The starting design was a minibinder of 91 residues, modelled against a sporulation protein from Bacillaceae. It sat with its first strand paired along a strand of the target and its first helix resting beside that pairing.

The target sequence: MLAKLFNWFGPGMPKVDLVLSKTEYAPGEKVTGSFHLIGGLNQQTIQRLECDLMKKSPGNKPSLLQPITTVLMNRELEPKEESEYPFHFILPETLDLDDAETTYFLQTKLVLHNDAKTSDMDEIHIVIR

The starting binder sequence: SALAEAMKLVPEAIIAAYLALKGGKVDGPVTVRRELSADGKTLTIYVDDGEGNEESFTLDEDEAREFVDLARNDPERLLEFLKKRLPKIFQ

Predicted structure:
């Protein structure tokens, strides 16, 4: 009973973490890594995983630059189960690099069948080569 | 533009078509990735069915317009569209 309650209110939720091979990339470069899923306190049914490229400028809300990948899973994730899924994409060549205060990051969302969501964010640093 | 619209619809449309083809049963992950070309004129869609098949296809503006129309209005024709472009995955 208490473990099920914890799952609905926070620390019992599954977790997702996107692990990238590096933190600096050039426009047009291949970004590689893997999604790491860790089960919560109870079995949960995972519908899908979504990853988006986001842009953040000071004084503004983060905005969607480009949806990147969706992984349909429709699977059970057992308590404490660890799973990995490969990730890669080609960073757009047309990124706006003129504003040094603009940051870019990858937002990963794990979507459960009950529409509960958990997320992870990974800043990437764009360099000119 | 039709490319921007297609980019937003691609995973929902492809996943729905794939689930319909498989009768709602999917073993292993199905990954849909999208990539806009450097000049912004084409969209490439990559699909991995988790069963050893990796395929891709590219849409220009006219093809993206067709894709969006099919995805919204004619799911049976969308499946035919996808079978032609992803023949191993949508077999």
């Amino acid at each position: 009973m208490l473990a099920k309650l914890f799952n609905w209110f926070g620390p019992g939720m599954p977790k997702v973490d996107l692990v990238l091979s590096k933190t600096e990339y050039a426009p047009g470069e291949k970004v590689t890594g893997s999604f790491h899923l860790i089960g919560g306190l109870n079995q949960q049914t995972i519908q899908r995983l979504e990853c988006d490229l986001m842009k953040k400028s000071p004084g503004n809300k983060p905005s969607l630059l480009q949806p990147i990948t969706t992984v349909l899973m429709n699977r059970e994730l057992e308590p404490k189960e660890e799973s990995e899924y490969p990730f890669h994409f080609i960073l757009p060549e047309t990124l706006d690099l003129d504003d040094a205060e603009t940051t870019y990051f990858l937002q990963t969302k794990l979507v459960l069948h009950n529409d509960a969501k958990t997320s992870d964010m990974d800043e990437i640093h764009i360099v000119i080569r | 533009s039709a490319l921007a619209e297609a980019m937003k619809l691609v995973p929902e449309a492809i996943i729905a078509a794939y689930l319909a083809l498989k009768g709602g049963k999917v073993d292993g992950p199905v990954t849909v990735r999208r990539e806009l070309s450097a000049d912004g004129k084409t969209l490439t869609i990559y699909v991995d069915d988790g069963e050893g098949n990796e395929e891709s296809f590219t849409l220009d503006e006219d093809e993206a317009r067709e894709f969006v129309d099919l995805a919204r209005n004619d799911p049976e024709r969308l499946l035919e569209f996808l079978k032609k472009r992803l023949p191993k995955i949508f077999q």

Backbone hydrogen bonds joined the binder's Val30, Val32 and Arg34 to the target's Leu72, Thr70 and Ile68, respectively. Around them, the binder's Pro29, Thr31, Arg33 and Glu35 met the target's side chains. From the helix, Met7, Pro11, Ile15 and Leu19 lay along the target between its Gln66 and Leu72.

All structures and outcomes here were computed rather than measured, with changes in binding read from how a structure prediction model scored each interface.

The first design put Pro29Trp into the binder, and this was predicted to be severely damaging. Pro29, in the loop leading into the first strand, had rested against the target's Tyr85. With tryptophan there, the binder could not be placed with confidence. Proline is compact and restricts the backbone, so a large indole may have crowded the site or loosened the loop.

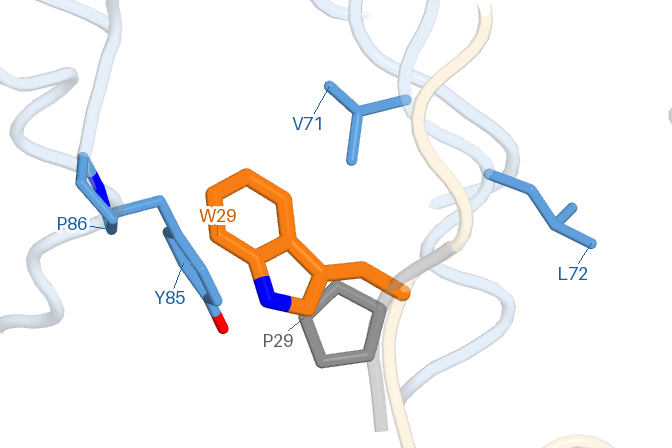
Pro29Trp, with the old side chain in gray, the new one in orange, and the target's Val71, Leu72, Tyr85 and Pro86 in blue. Dashes in these pictures mark polar contacts in a single prediction; the text follows the consensus of the predictions, so the two can differ.

Pro29Asp with Leu36Val came next and was far inferior to the start by the score. No reliable arrangement of the complex emerged. Leu36, on the binder's first strand, had only grazed the target's Gln66, so a charge replacing proline beside the target's Tyr85 seemed the likelier cause, although the substitutions were not separated.

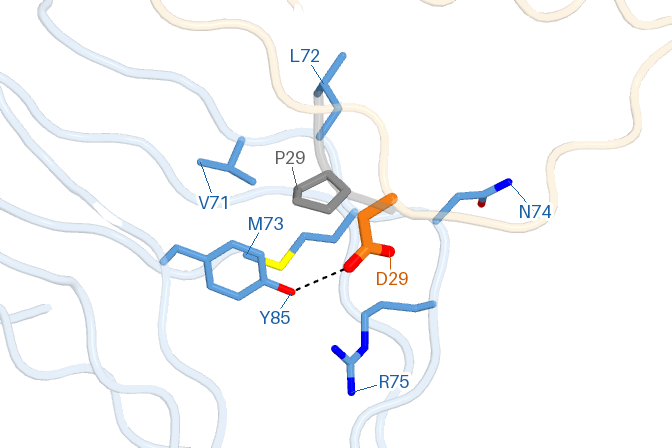
Pro29Asp beside the target's Val71 through Arg75 and Tyr85.

Arg33Trp, on its own, was predicted to do heavy damage. Arg33 had reached from the binder's pairing strand to lie against the target's His88 and Phe89, hydrogen bonding to the histidine. The variant had no dependable placement. Perhaps a broad, rigid ring could not fit where the flexible arginine had lain.

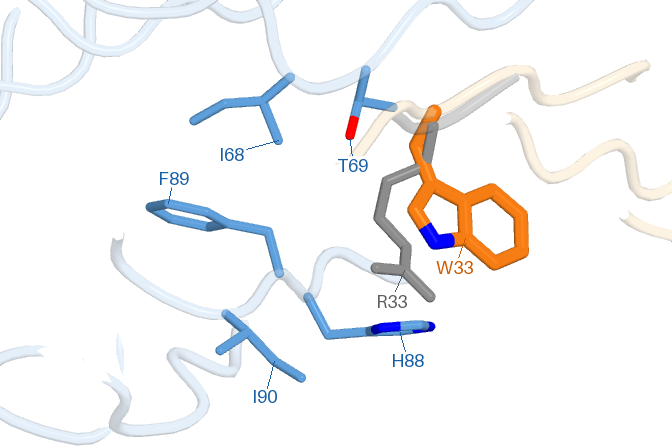
Arg33Trp with the target's Ile68, Thr69, His88, Phe89 and Ile90.

A design combining Leu19Gln, Val26Glu and Glu35Trp scored far below the start. The binder's Leu19, in the helix, and Val26, in the following loop, had both touched the target's Leu72, while Glu35 lay against the target's Ile90. Afterwards the docking was uncertain. Polar groups make poor partners for a leucine, which might explain the loss, but the added bulk at position 35 could also have contributed.

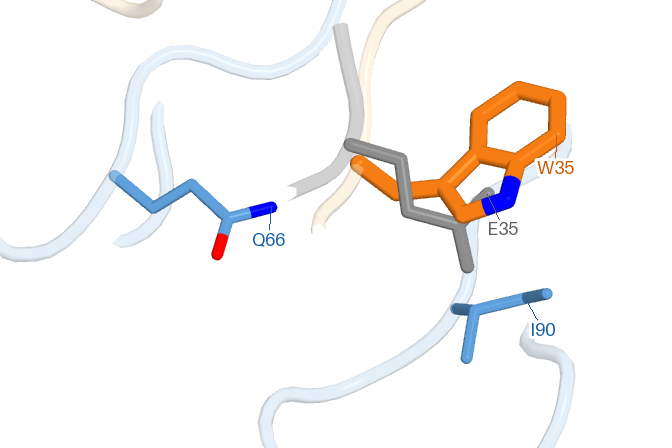
Glu35Trp near the target's Gln66 and Ile90.

Pro11Val, Ile15Val and Arg33Lys were then tried together, and the set was predicted to be very damaging. The binder's Pro11 had contacted the target's Thr70, and its Ile15 the target's Leu72. The model could no longer settle on a complex. Valine has less reach than isoleucine, and lysine lacks the flat guanidinium group of arginine, but no single substitution could be blamed.

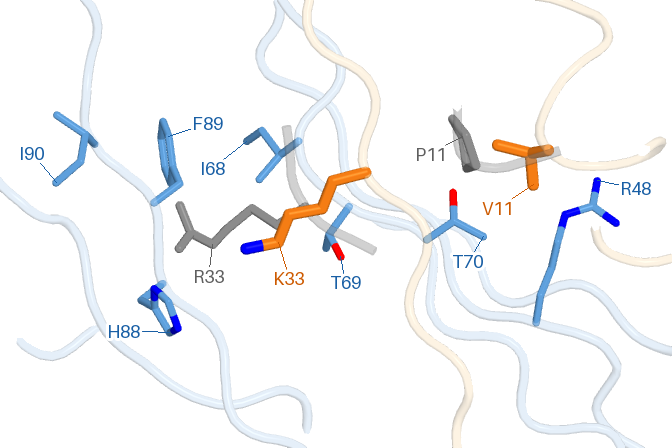
Arg33Lys and Pro11Val among target residues including Arg48, Thr70, His88 and Phe89.

With Arg34Trp, Glu35Phe and Ala38Lys, the design was inferior to the start by the score. Besides its backbone bond, the binder's Arg34 had leaned on the target's Pro67, whereas Ala38, in a binder loop, only brushed the target's Glu93 and Thr94. The new contacts were too uncertain to read. Adjacent aromatic rings may have been difficult to accommodate along the paired strand.

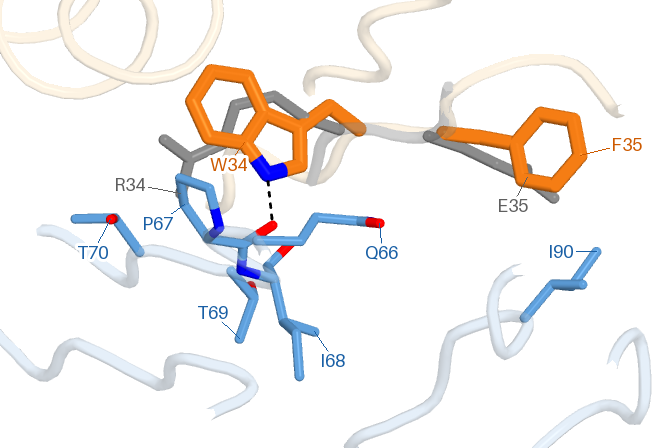
Arg34Trp and Glu35Phe alongside the target's Gln66 through Thr70 and Ile90.

The pair Thr31Ser and Val32Glu was predicted to be damaging. The binder's Thr31 had sat against the target's Val71, and the backbone of Val32 had bonded to the target's Thr69 and Thr70. This variant gave no trustworthy pose. Both original residues branch at the beta carbon, which favors an extended strand, so replacing them may have weakened the pairing.

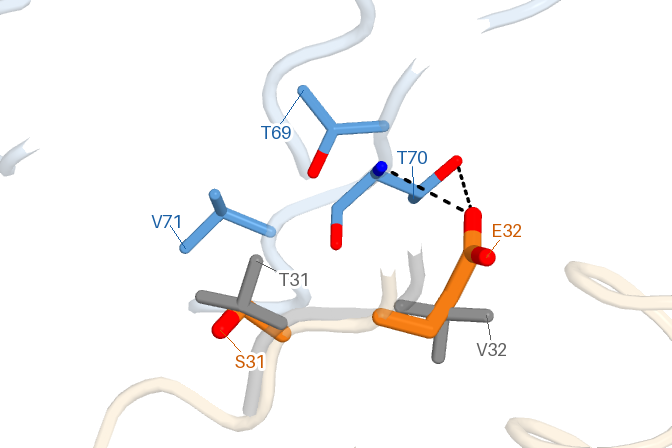
Val32Glu and Thr31Ser with the target's Thr69, Thr70 and Val71.

Met7Ile together with Glu35Pro also scored as inferior to the start. The helix's Met7 had covered the target's Gln66 and Pro67, and after the change the binder's position was unresolved. Proline has no backbone amide hydrogen and often disrupts strands, while isoleucine reaches less far than methionine. Either could have mattered.

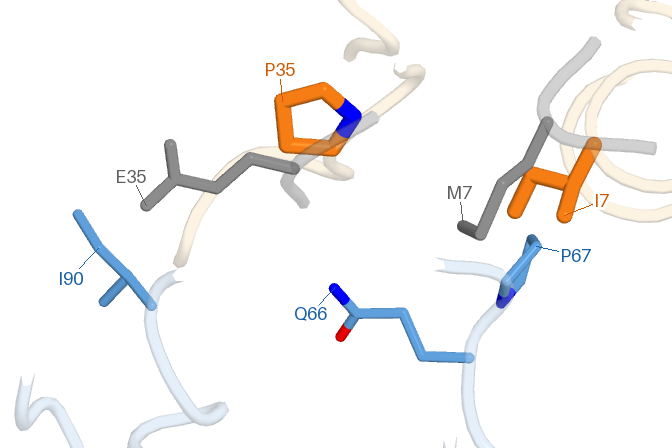
Met7Ile and Glu35Pro near the target's Gln66, Pro67 and Ile90.

The single substitution Leu78His was predicted to be advantageous, and this design became the current lead. Position 78 lay in the binder's third helix, where neither leucine nor histidine kept up any contact with the target. The contacts therefore did not explain the gain, though an indirect effect through the binder's fold was possible.

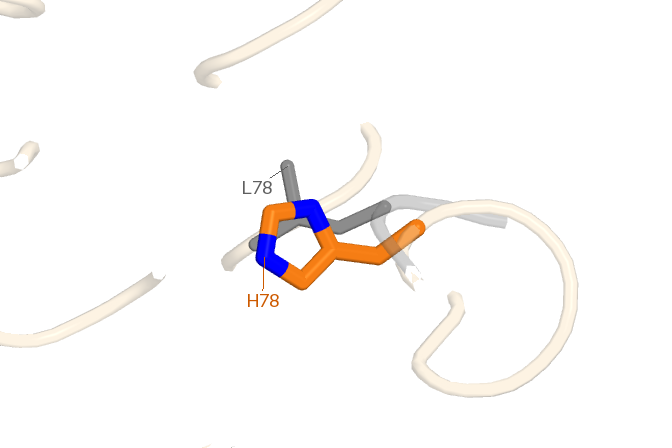
Leu78His, with no target residue close enough to be drawn.

On that new background, Met7Tyr was far inferior by the score. In the current lead, the binder's methionine rested on the target's Pro67, but with tyrosine there was no convincing complex. Methionine can bend to follow a surface, and a stiff ring may have fitted this spot less well.

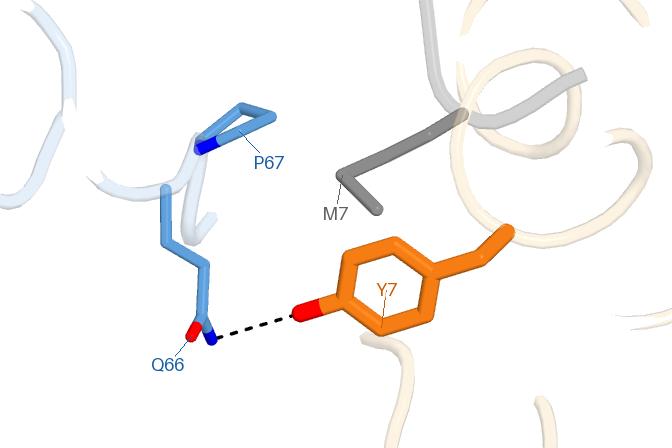
Met7Tyr beside the target's Gln66 and Pro67.

Ile15Val and Glu35Asp, made together, were predicted to damage the current lead badly. Each removed just one carbon, from the binder side chains touching the target's Leu72 and Ile90, respectively, yet the placement became unreliable. Lost reach at either site was a plausible cause. A substitution that looks conservative can still leave a gap at an interface.

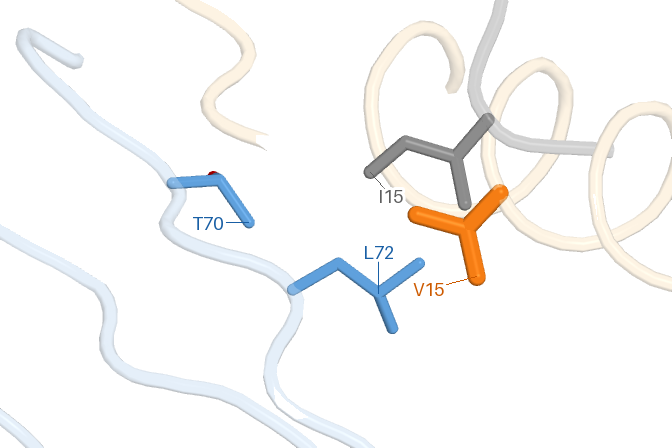
Ile15Val with the target's Thr70 and Leu72.

The design carrying Val30Met and Val32Tyr fell far below the current lead by the score. These binder valines had supplied backbone bonds to the target's Leu72 and Thr70, and without them the chains could not be docked with any certainty. Methionine and tyrosine can make the same backbone bonds, so the trouble may have been their larger side chains distorting the strand's surroundings.

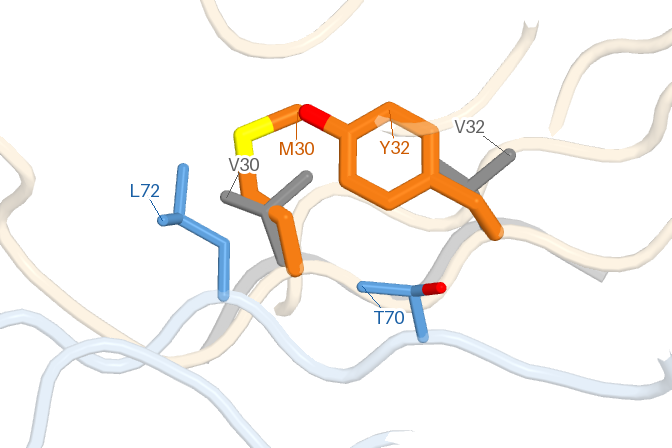
Val32Tyr and Val30Met with the target's Thr70 and Leu72.

For Glu35Phe with Leu36Arg, the prediction was a large loss. The original binder residues had rested on the target's Ile90 and skimmed its Gln66, and the variant yielded no interpretable contacts. Phenylalanine might seem a natural partner for isoleucine, but its effect could not be separated from that of the new charge next door.

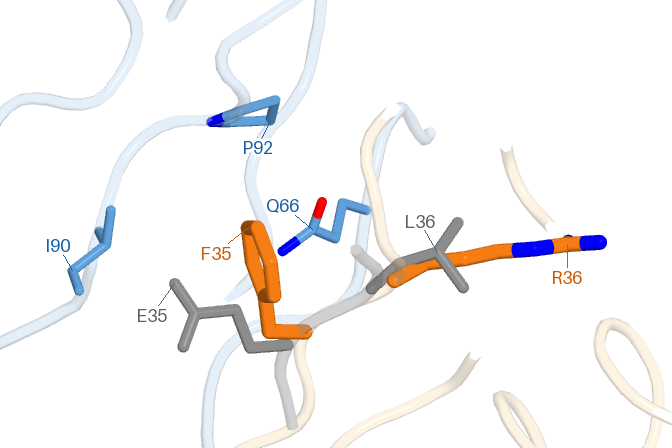
Glu35Phe and Leu36Arg near the target's Gln66, Ile90 and Pro92.

Ile15Tyr, Leu36Met and His78Phe were introduced together, and the design was far superior by the score, becoming the current lead. The binder's Tyr15 lay against the target's Leu72, as isoleucine had, while the binder's Leu19 lost its contact with that leucine. Met36 still only grazed the target's Gln66, and Phe78 had no lasting contact. A broad aromatic face may have covered Leu72 better, which made Tyr15 the likeliest contributor, but this design alone could not establish that.

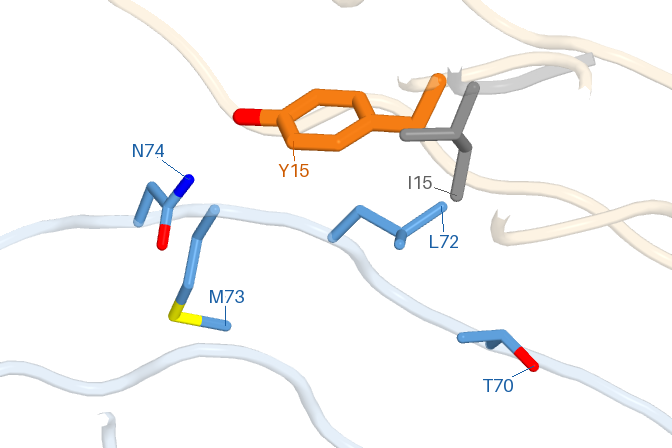
Ile15Tyr with the target's Thr70, Leu72, Met73 and Asn74.

Val10Ala with Phe78His was predicted to be advantageous, and both were carried into the current lead. Neither binder position, in the first and third helices respectively, engaged the target steadily before or after, so the contacts offered no explanation. The helices might have settled differently within the binder. The result did show that a high score did not require Phe78.

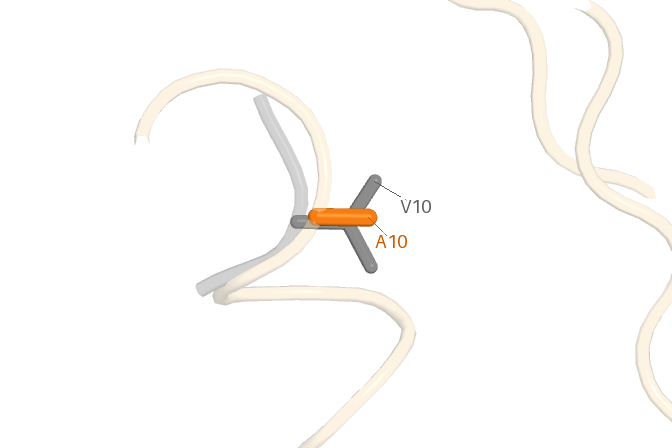
Val10Ala, with no target residue near enough to be shown.

Glu54Leu was predicted to be tolerated, scoring about level with the current lead, and was not kept. From the binder's third strand, Glu54 had made glancing contact with the target's His88, which leucine did not maintain. That peripheral touch apparently contributed little.

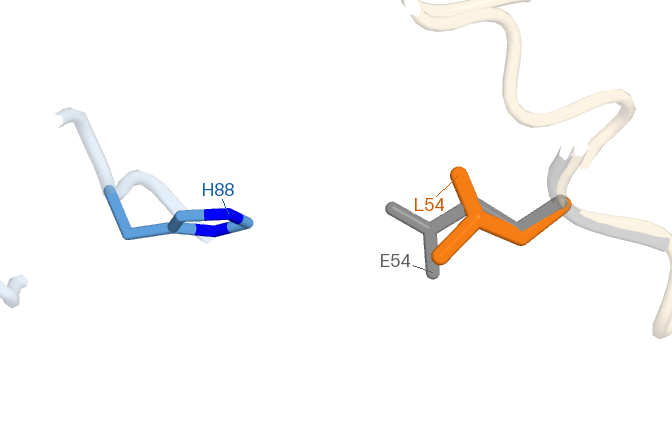
Glu54Leu and the target's His88.

Tyr15Met, alone, left the design far inferior to the current lead by the score. Methionine still touched the target's Leu72, but a salt bridge that the lead made between the binder's Glu12 and the target's Arg48 disappeared. Because this design isolated position 15, it supported a role for the tyrosine itself. The ring may both have covered Leu72 and held the helix where the charged pair could meet.

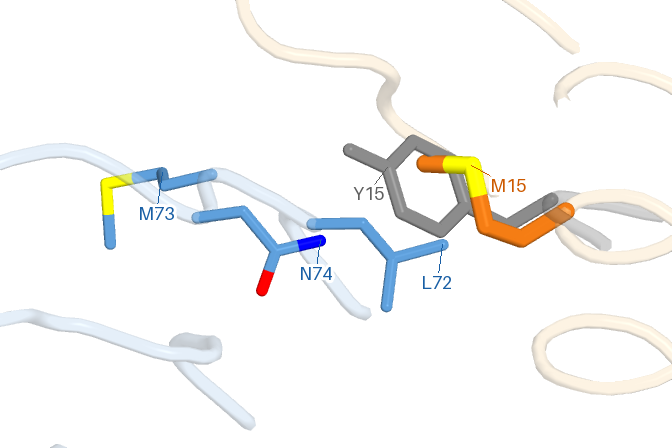
Tyr15Met beside the target's Leu72, Met73 and Asn74.

The charge reversal Glu35Arg made essentially no difference to the score, so the current lead stayed. Arginine lay on the target's Ile90 as glutamate had, although the binder's Arg33 lost its hydrogen bond to the target's His88. Both side chains have a flexible stretch of methylene groups, and that probably mattered more to the isoleucine than the charge at the tip.

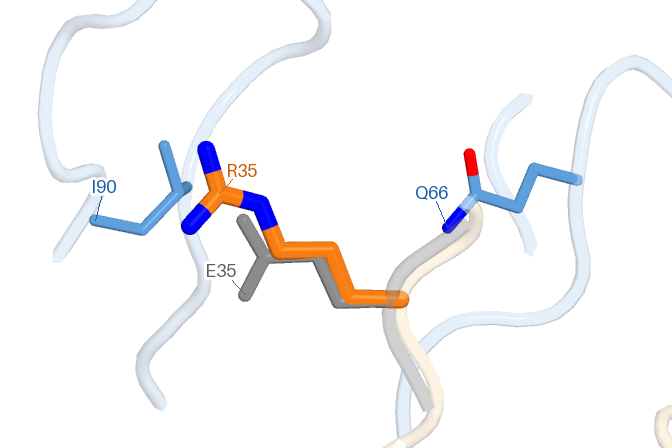
Glu35Arg near the target's Gln66 and Ile90.

Arg33Thr was predicted to be tolerated, with no clear gain, and was not adopted. The binder gave up arginine's contacts with the target's His88 and Phe89, while threonine settled against the target's Ile68 and hydrogen bonded to its Thr69. A small, strand-favoring residue thus appeared to compensate with contacts of its own, at a position where tryptophan had been very damaging in the starting design.

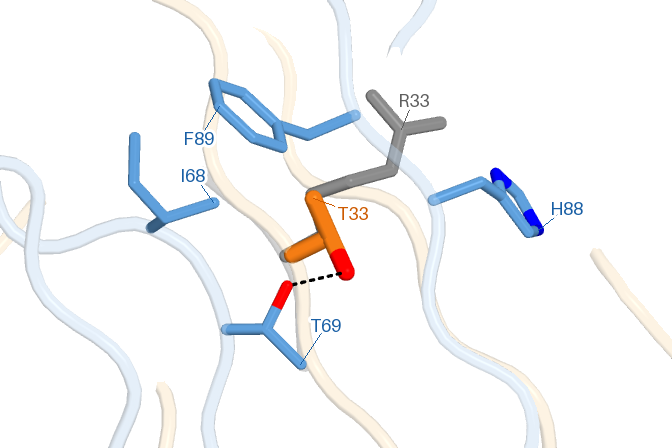
Arg33Thr with the target's Ile68, Thr69, His88 and Phe89.

The best design overall was the one reached with Val10Ala and Phe78His. It differed from the start by Val10Ala, Ile15Tyr, Leu36Met and Leu78His, was far superior to it by the score, and had a confidently predicted interface.

Its sequence: SALAEAMKLAPEAIYAAYLALKGGKVDGPVTVRREMSADGKTLTIYVDDGEGNEESFTLDEDEAREFVDLARNDPERHLEFLKKRLPKIFQ

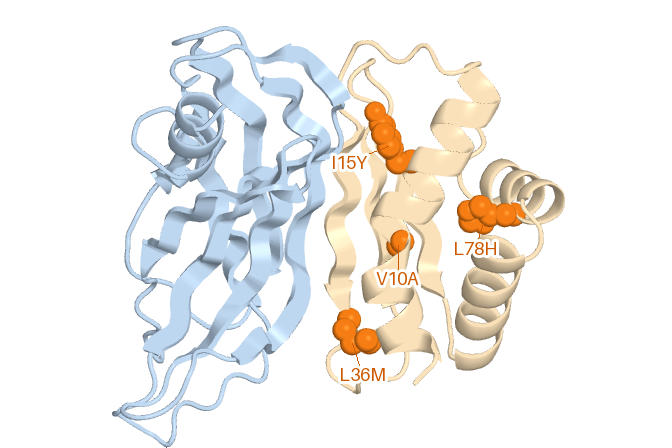
The whole final complex, with the target in pale blue, the binder in pale orange, and the side chains that differ from the start as orange spheres.

What, then, did the predictions favor against this target? The foundation was a strand pairing, with the binder's Val30, Val32 and Arg34 bonded through the backbone to the target's Leu72, Thr70 and Ile68. In the best design, Arg34 also rested on the target's Pro67 and hydrogen bonded to its Thr70. The favored strand kept beta-branched residues at positions 30 to 32 and was preceded by Pro29, tucked against the target's Val71 and Tyr85. Every design that changed these binder residues scored lower, though most carried several substitutions.

On the binder's helix, the predictions favored tyrosine at position 15 over the target's Leu72, accompanied by Glu12 pairing with the target's Arg48. The flexible Met7 and compact Pro11 stayed against the target's Pro67 and Thr70. Away from the interface, histidine was preferred to leucine at binder position 78, while Ala10 and Met36 arrived with other substitutions and could not be credited individually.

There was some freedom in the best design: binder position 33 accepted arginine or threonine, position 35 a long side chain of either charge against the target's Ile90, and position 54 glutamate or leucine. The clearest things to avoid in the binder were tryptophan at 29 or 33, tyrosine at 7 and methionine at 15. Less directly, the combined substitutions argued against valine at 15, aspartate at 29, bulk or charge in place of the pairing valines, and aromatic residues, proline or aspartate at 35. Overall, the predictions favored an uncrowded pairing strand, with the added aromatic ring placed on the helix, facing the target's Leu72.